Side-chain replacements in a minibinder against an NTF2 family protein

The target was a nuclear transport factor 2 (NTF2) family protein from Mucilaginibacter sp., possibly a single domain of it. Its site consisted of beta strands and adjoining loops, which a 71-residue minibinder met mainly through its second helix.

Target sequence: MKKLTGLLLILSLFTVTAFAQSADQKAVAKQIEALRKAMIAGDRAALNSLTLPDLHYAHSMDVIQTRSGFVDSLATKTWTFTKIIITKQEIHVSGNTATVTHRLYGDIKNVGKDAAKTALGVMQVWKKVNGKWLLLARSAYKLMPPNDVPPAQ

Starting binder: SDDDSFDDFFFGDDDDDDESEEEREERLRRNRRKAYKHWIRTLKAEGLPEEARKIVKDDKEVEAATKEYLQ

All structures and outcomes here were computed predictions, and none was measured in a laboratory. Every replacement was in the binder, made on the best design so far.

1. D8F/E51K. D8 in helix 1 lay against target M61, and E51 in helix 3 grazed target H92 and T99. The variant ranked worse. F8 kept M61, but K51 had no steady partner, and the shifted pose put binder R24 near target K142, a possible source of repulsion.

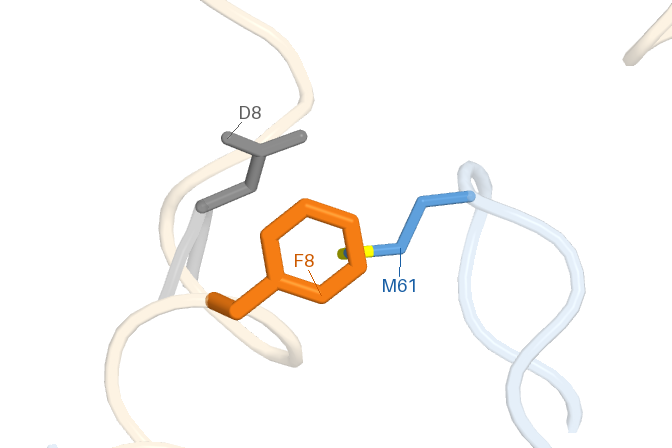
D8F beside target M61, with the old binder laid onto the new pose (old side chain gray, new orange, target residues blue). Dashes in these pictures mark polar contacts in a single prediction; the text goes by what most predictions agree on, which may be fewer bonds.

2. N31D/A35K/E46M/L48H. In helix 2, N31 brushed target S60, the A35 backbone hydrogen-bonded to target S139, and E46 formed a salt bridge with target K127. Loop residue L48 touched target T97. Predicted affinity decreased sharply, and the binder could not be placed reliably. Lysine may have been too long for alanine's space.

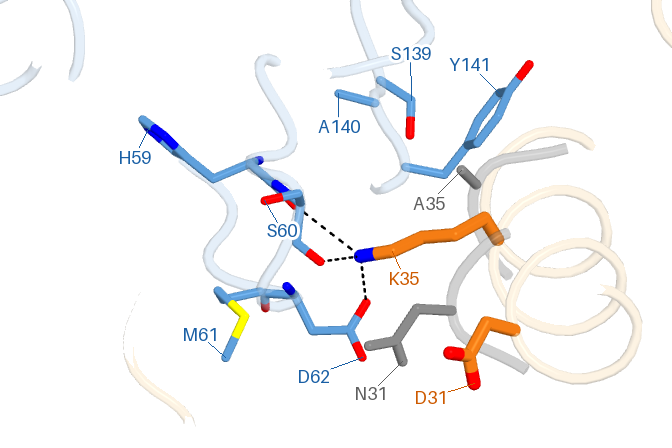
A35K and N31D with target S60, M61, S139 and Y141.

3. S1I/N31I/R32I/W39L. S1 was free, N31 grazed target Y141, and R32 rested on it. W39 covered target T99, T101 and M123 and hydrogen-bonded to the Q124 backbone. The calculation strongly disfavored this variant. With no dependable pose, the contacts offered no explanation.

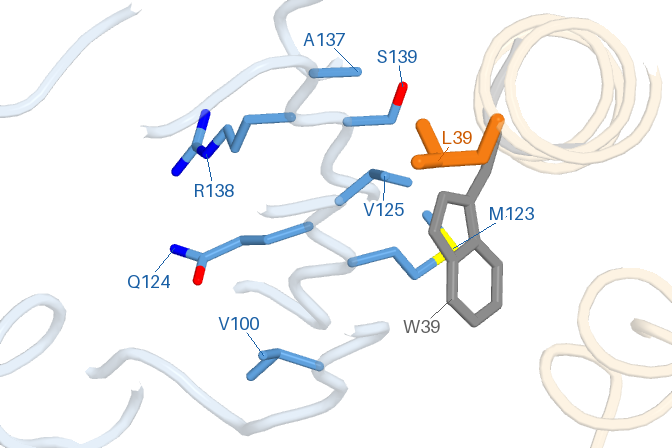
W39L with target M123, Q124 and V125.

4. D8V/W39N/T42M/L48T. D8 touched target M61, W39 the strands around target M123, T42 target V125 and A137, and L48 target T97. The variant ranked far worse. V8 and T48 kept their partners in a shifted pose, M42 reached target H56, and N39 retained only M123. A polar amide probably suited this largely nonpolar patch poorly.

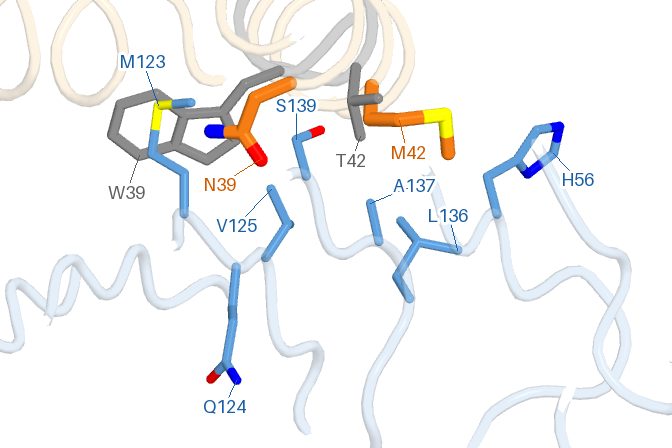
W39N and T42M with target H56, M123, V125 and A137.

5. F6Y/F9M/R29I/W39F. F6, F9 and R29 touched target T78, W79 and M144, respectively, while W39 bonded to target Q124. Predicted affinity was essentially unchanged. The pose moved and the first three positions loosened their contacts, while F39 lay across target T99, M123, Q124 and V125. Phenylalanine lacks the indole NH, so that hydrogen bond appeared dispensable.

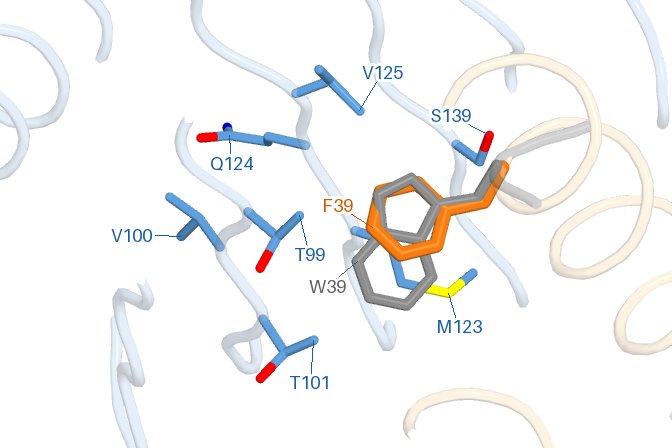
W39F with target T99, M123, Q124 and V125.

6. D8W/E46K. D8 had met target M61, and E46 had paired with target K127. The variant ranked about the same. W8 found no lasting partner, while K46 formed a salt bridge with target D54 in an altered pose. The new pairing may have offset the lost one.

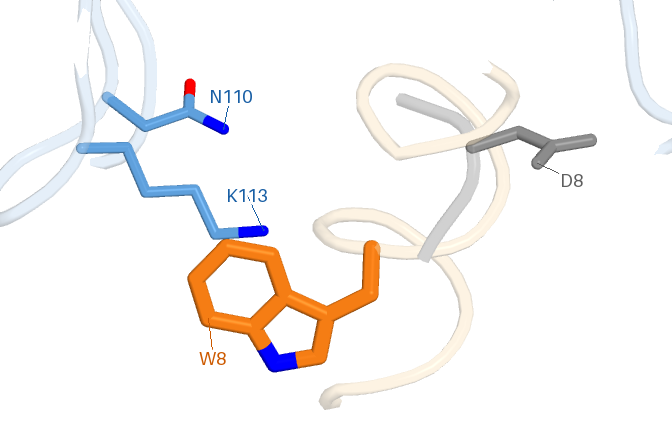
D8W with target N110 and K113, the old binder laid onto the new pose.

7. E25L/K34S/Y36Q/E51G. E25 and E51 made only glancing contacts, K34 lay against target D62, and Y36 against target M123 and Y141. The variant was predicted to bind more weakly. L25 settled on target M144, but S34 lost D62, Q36 lost Y141, and binder W39 lost its hydrogen bond as the pose moved. Removing a positive charge beside D62 plausibly contributed.

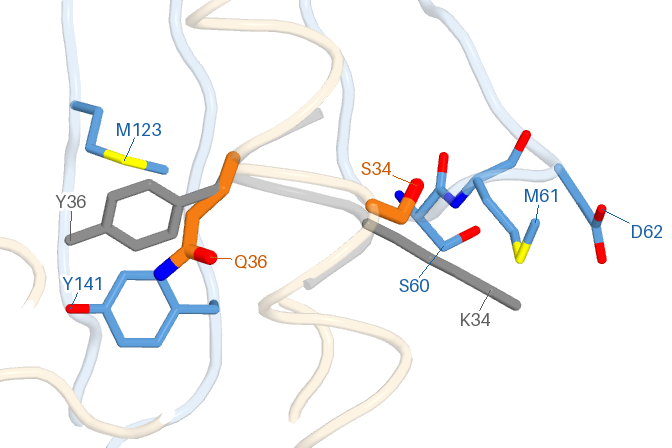
K34S and Y36Q with target D62, M123 and Y141.

8. F6Y/D8E/F10W/E25D. F6 touched target T78, D8 target M61, and loop residue F10 target W79 and N110, while E25 skimmed target M144. The calculation showed no clear preference. W10 nestled against target W79, F81 and I108, and binder D13 gained a salt bridge to target K142. The contacts did not explain why these gains brought no benefit.

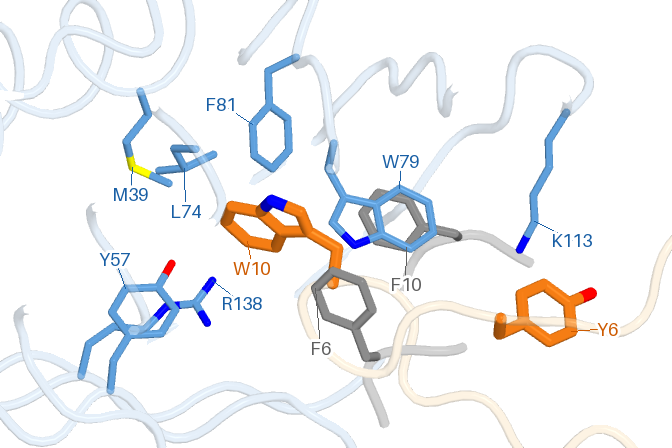
F10W and F6Y with target W79, F81 and K113, the old binder laid onto the new pose.

9. F6V/F9Y/R29I/A35I. F6, F9 and R29 met target T78, W79 and M144, and A35 sat against target S139 and Y141. The set was expected to reduce affinity greatly. I35 lost the backbone bond to S139, binder H38 lost target H56 and S139, and binder K34 left target D62. The bulkier isoleucine probably displaced the helix.

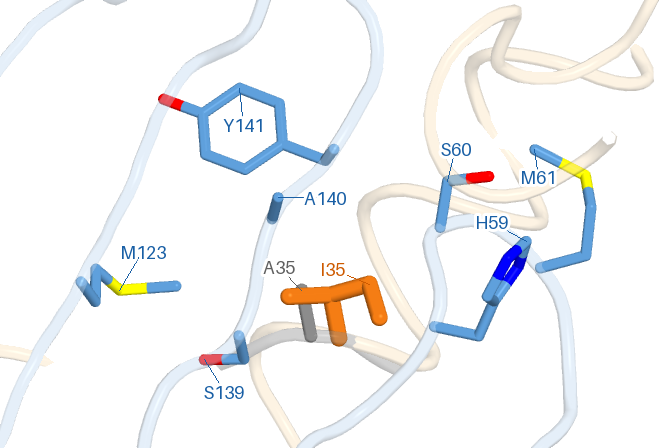
A35I with target S60, S139, A140 and Y141.

10. D2L/F9R/K34E/L43K. D2 was free, F9 touched target W79, K34 target D62, and L43 target T99 and V125. The variant ranked far worse, and its placement was uncertain. Likely liabilities were an acid facing D62 and a charge against nonpolar V125.

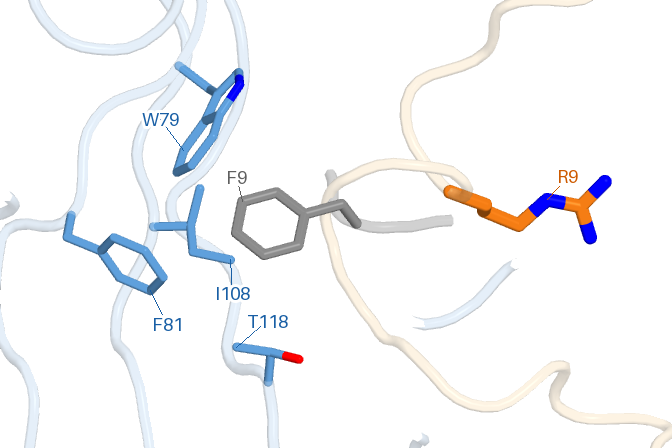
F9R with target W79, F81 and I108, the variant laid onto the earlier design's pose.

11. F6D/L28Y/K34R/W39I. F6 touched target T78, L28 target K142 and M144, K34 target D62, and W39 the patch around target M123. Predicted affinity increased, and this became the best design so far. In a shifted pose, D6 was free, Y28 met target Y141 and M144, and I39 fitted against target M123, V125 and S139. R34 formed a salt bridge with D62 and a hydrogen bond to the target S60 backbone. Arginine's ability to serve both partners may have helped, although no replacement was tested alone.

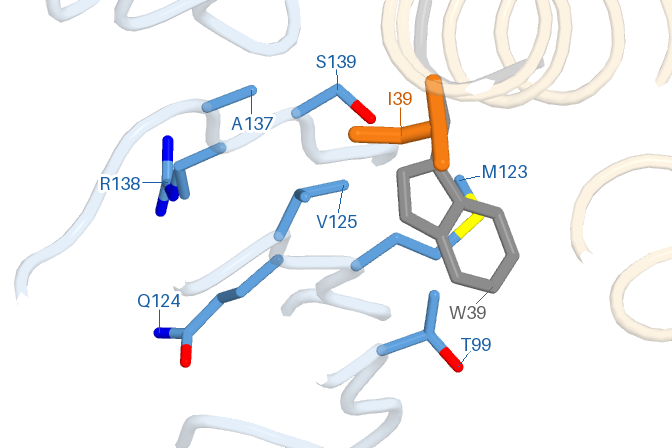
W39I with target M123, V125 and S139.

12. H38T/I55L. H38 now rested on target A58 and I64, and I55 in helix 3 on target T101 and M123. The calculation favored the pair, and both were carried forward. T38 met target S139 and L55 kept M123, while binder L43 left target T99. A smaller residue at 38 may have seated the helix better, but its effect could not be separated from that of L55.

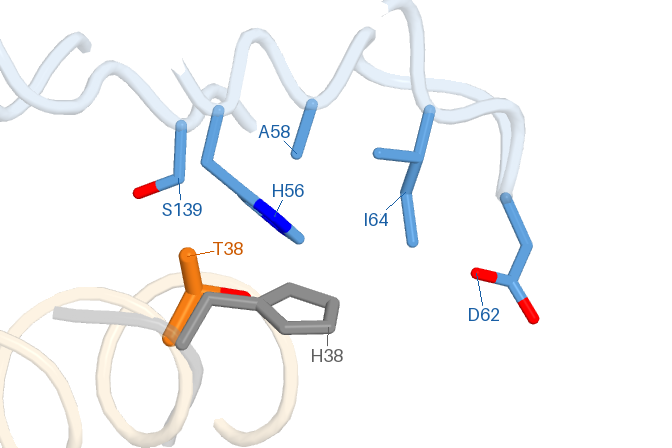
H38T with target H56, A58, I64 and S139.

13. F10L/I39W/T42V/L48S. F10 grazed target S60, I39 spanned target M123, V125 and A137 to S139, T42 touched target V125, L136 and A137, and L48 target T97. The variant was predicted to bind much more weakly. W39 regained its bond to target Q124 and V42 kept threonine's partners, but S48 nearly left T97 and binder L55 lost M123. Tryptophan may have fitted the revised interface less well, or the loss of leucine at 48 may have mattered.

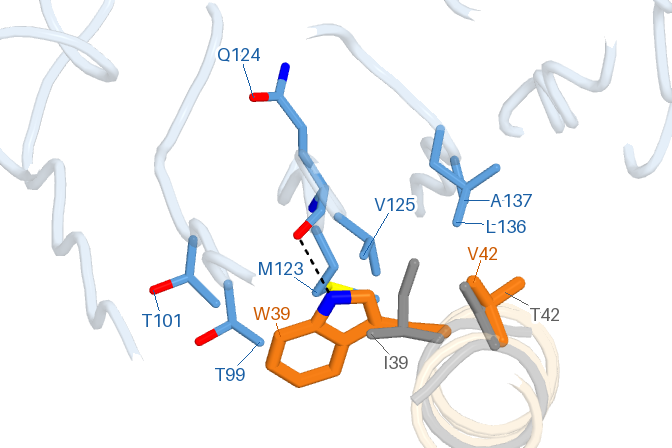
I39W and T42V with target M123, Q124, V125 and L136.

14. D13Y/Y28V/A35V/L55T. Loop residue D13 brushed target K142, Y28 covered target Y141, K142 and M144, A35 bonded to target S139, and L55 touched target M123. Predicted affinity decreased. V28 kept only M144, T55 scarcely reached M123, V35 lost the backbone bond, and binder I39 left target A137 to S139. As with isoleucine, branching at 35 may have lifted the helix.

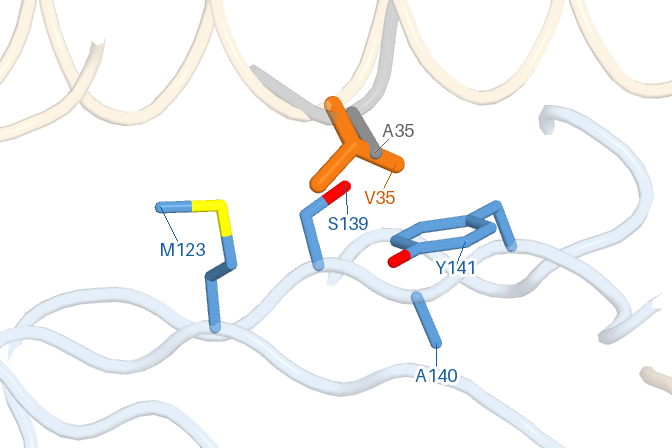
A35V with target M123, S139, A140 and Y141.

15. T42S/L55A. T42 lay on target V125, L136 and A137, and L55 on target M123. The variant was disfavored by the calculation. S42 only skimmed its partners and A55 had none, although binder E51 gained a hydrogen bond to target S94. Trimming both side chains probably removed useful nonpolar packing.

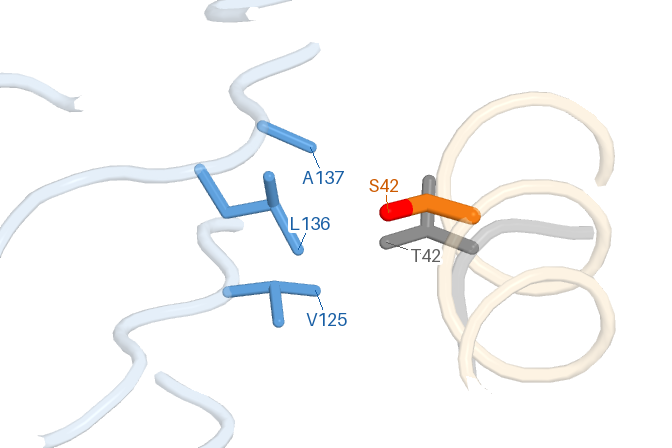
T42S with target V125, L136 and A137.

16. S5Y/A35S. S5 in helix 1 had no stable contact, and A35 sat against target S139, A140 and Y141. Predicted affinity stayed about level. Y5 grazed target V63 and T78. S35 kept the backbone bond and added hydrogen bonds to S139 and the A140 backbone. Serine seemed small enough to fit, with its new bonds perhaps only repaying the cost of shedding water.

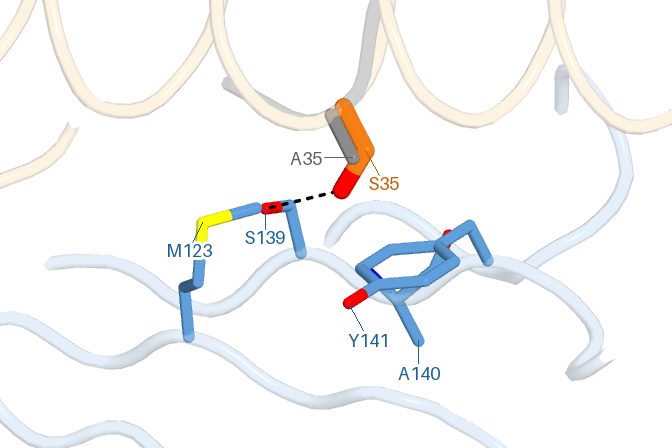
A35S with target S139, A140 and Y141.

17. F9Y/R32F. F9 touched target V63, and R32 both lay against and hydrogen-bonded to target Y141. The variant ranked worse. Both new rings kept those partners, but F32 could not make the hydrogen bond, and binder L55 lost target M123. Either loss could have been responsible.

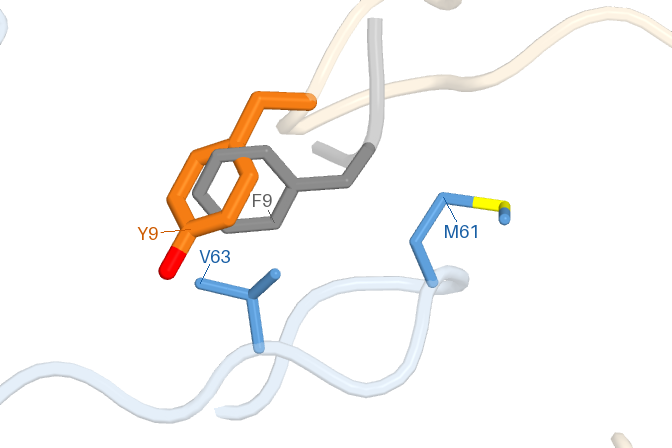
F9Y with target M61 and V63.

The best design overall was variant 12, carrying F6D/L28Y/K34R/H38T/W39I/I55L. It ranked better than the start, and its interface was modelled with confidence.

Final binder: SDDDSDDDFFFGDDDDDDESEEEREERYRRNRRRAYKTIIRTLKAEGLPEEARKLVKDDKEVEAATKEYLQ

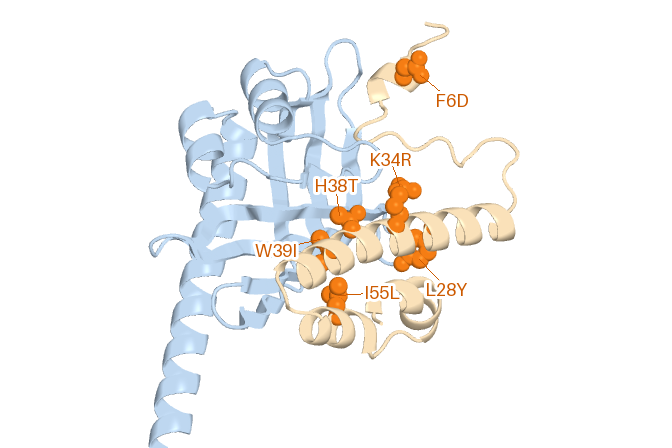
The final complex, with the target pale blue, the binder pale orange and side chains that differ from the start as orange spheres.

The predictions favored a binder whose second helix lay close along the target's strands, though replacements always came in groups, so each preference is an inference. Binder position 35 called for alanine or serine, preserving the backbone bond to target S139. The patch around target M123, V125 and A137 suited isoleucine at 39, threonine at 38 and 42, and leucine at 43 and 55. Around this core, the favored design had arginine at 34 for target D62 and S60, arginine at 32 and tyrosine at 28 for target Y141, and leucine at 48 for target T97. Binder F11 supplied an aromatic contact with target W79, F81 and I108, while helix 1 and position 46 tolerated some change.

The predictions argued against large or branched residues at 35, losing the positive charge at 34 or the arginine at 32, shortening 42 and 55, and placing polar or charged side chains at 39, 43 or 48.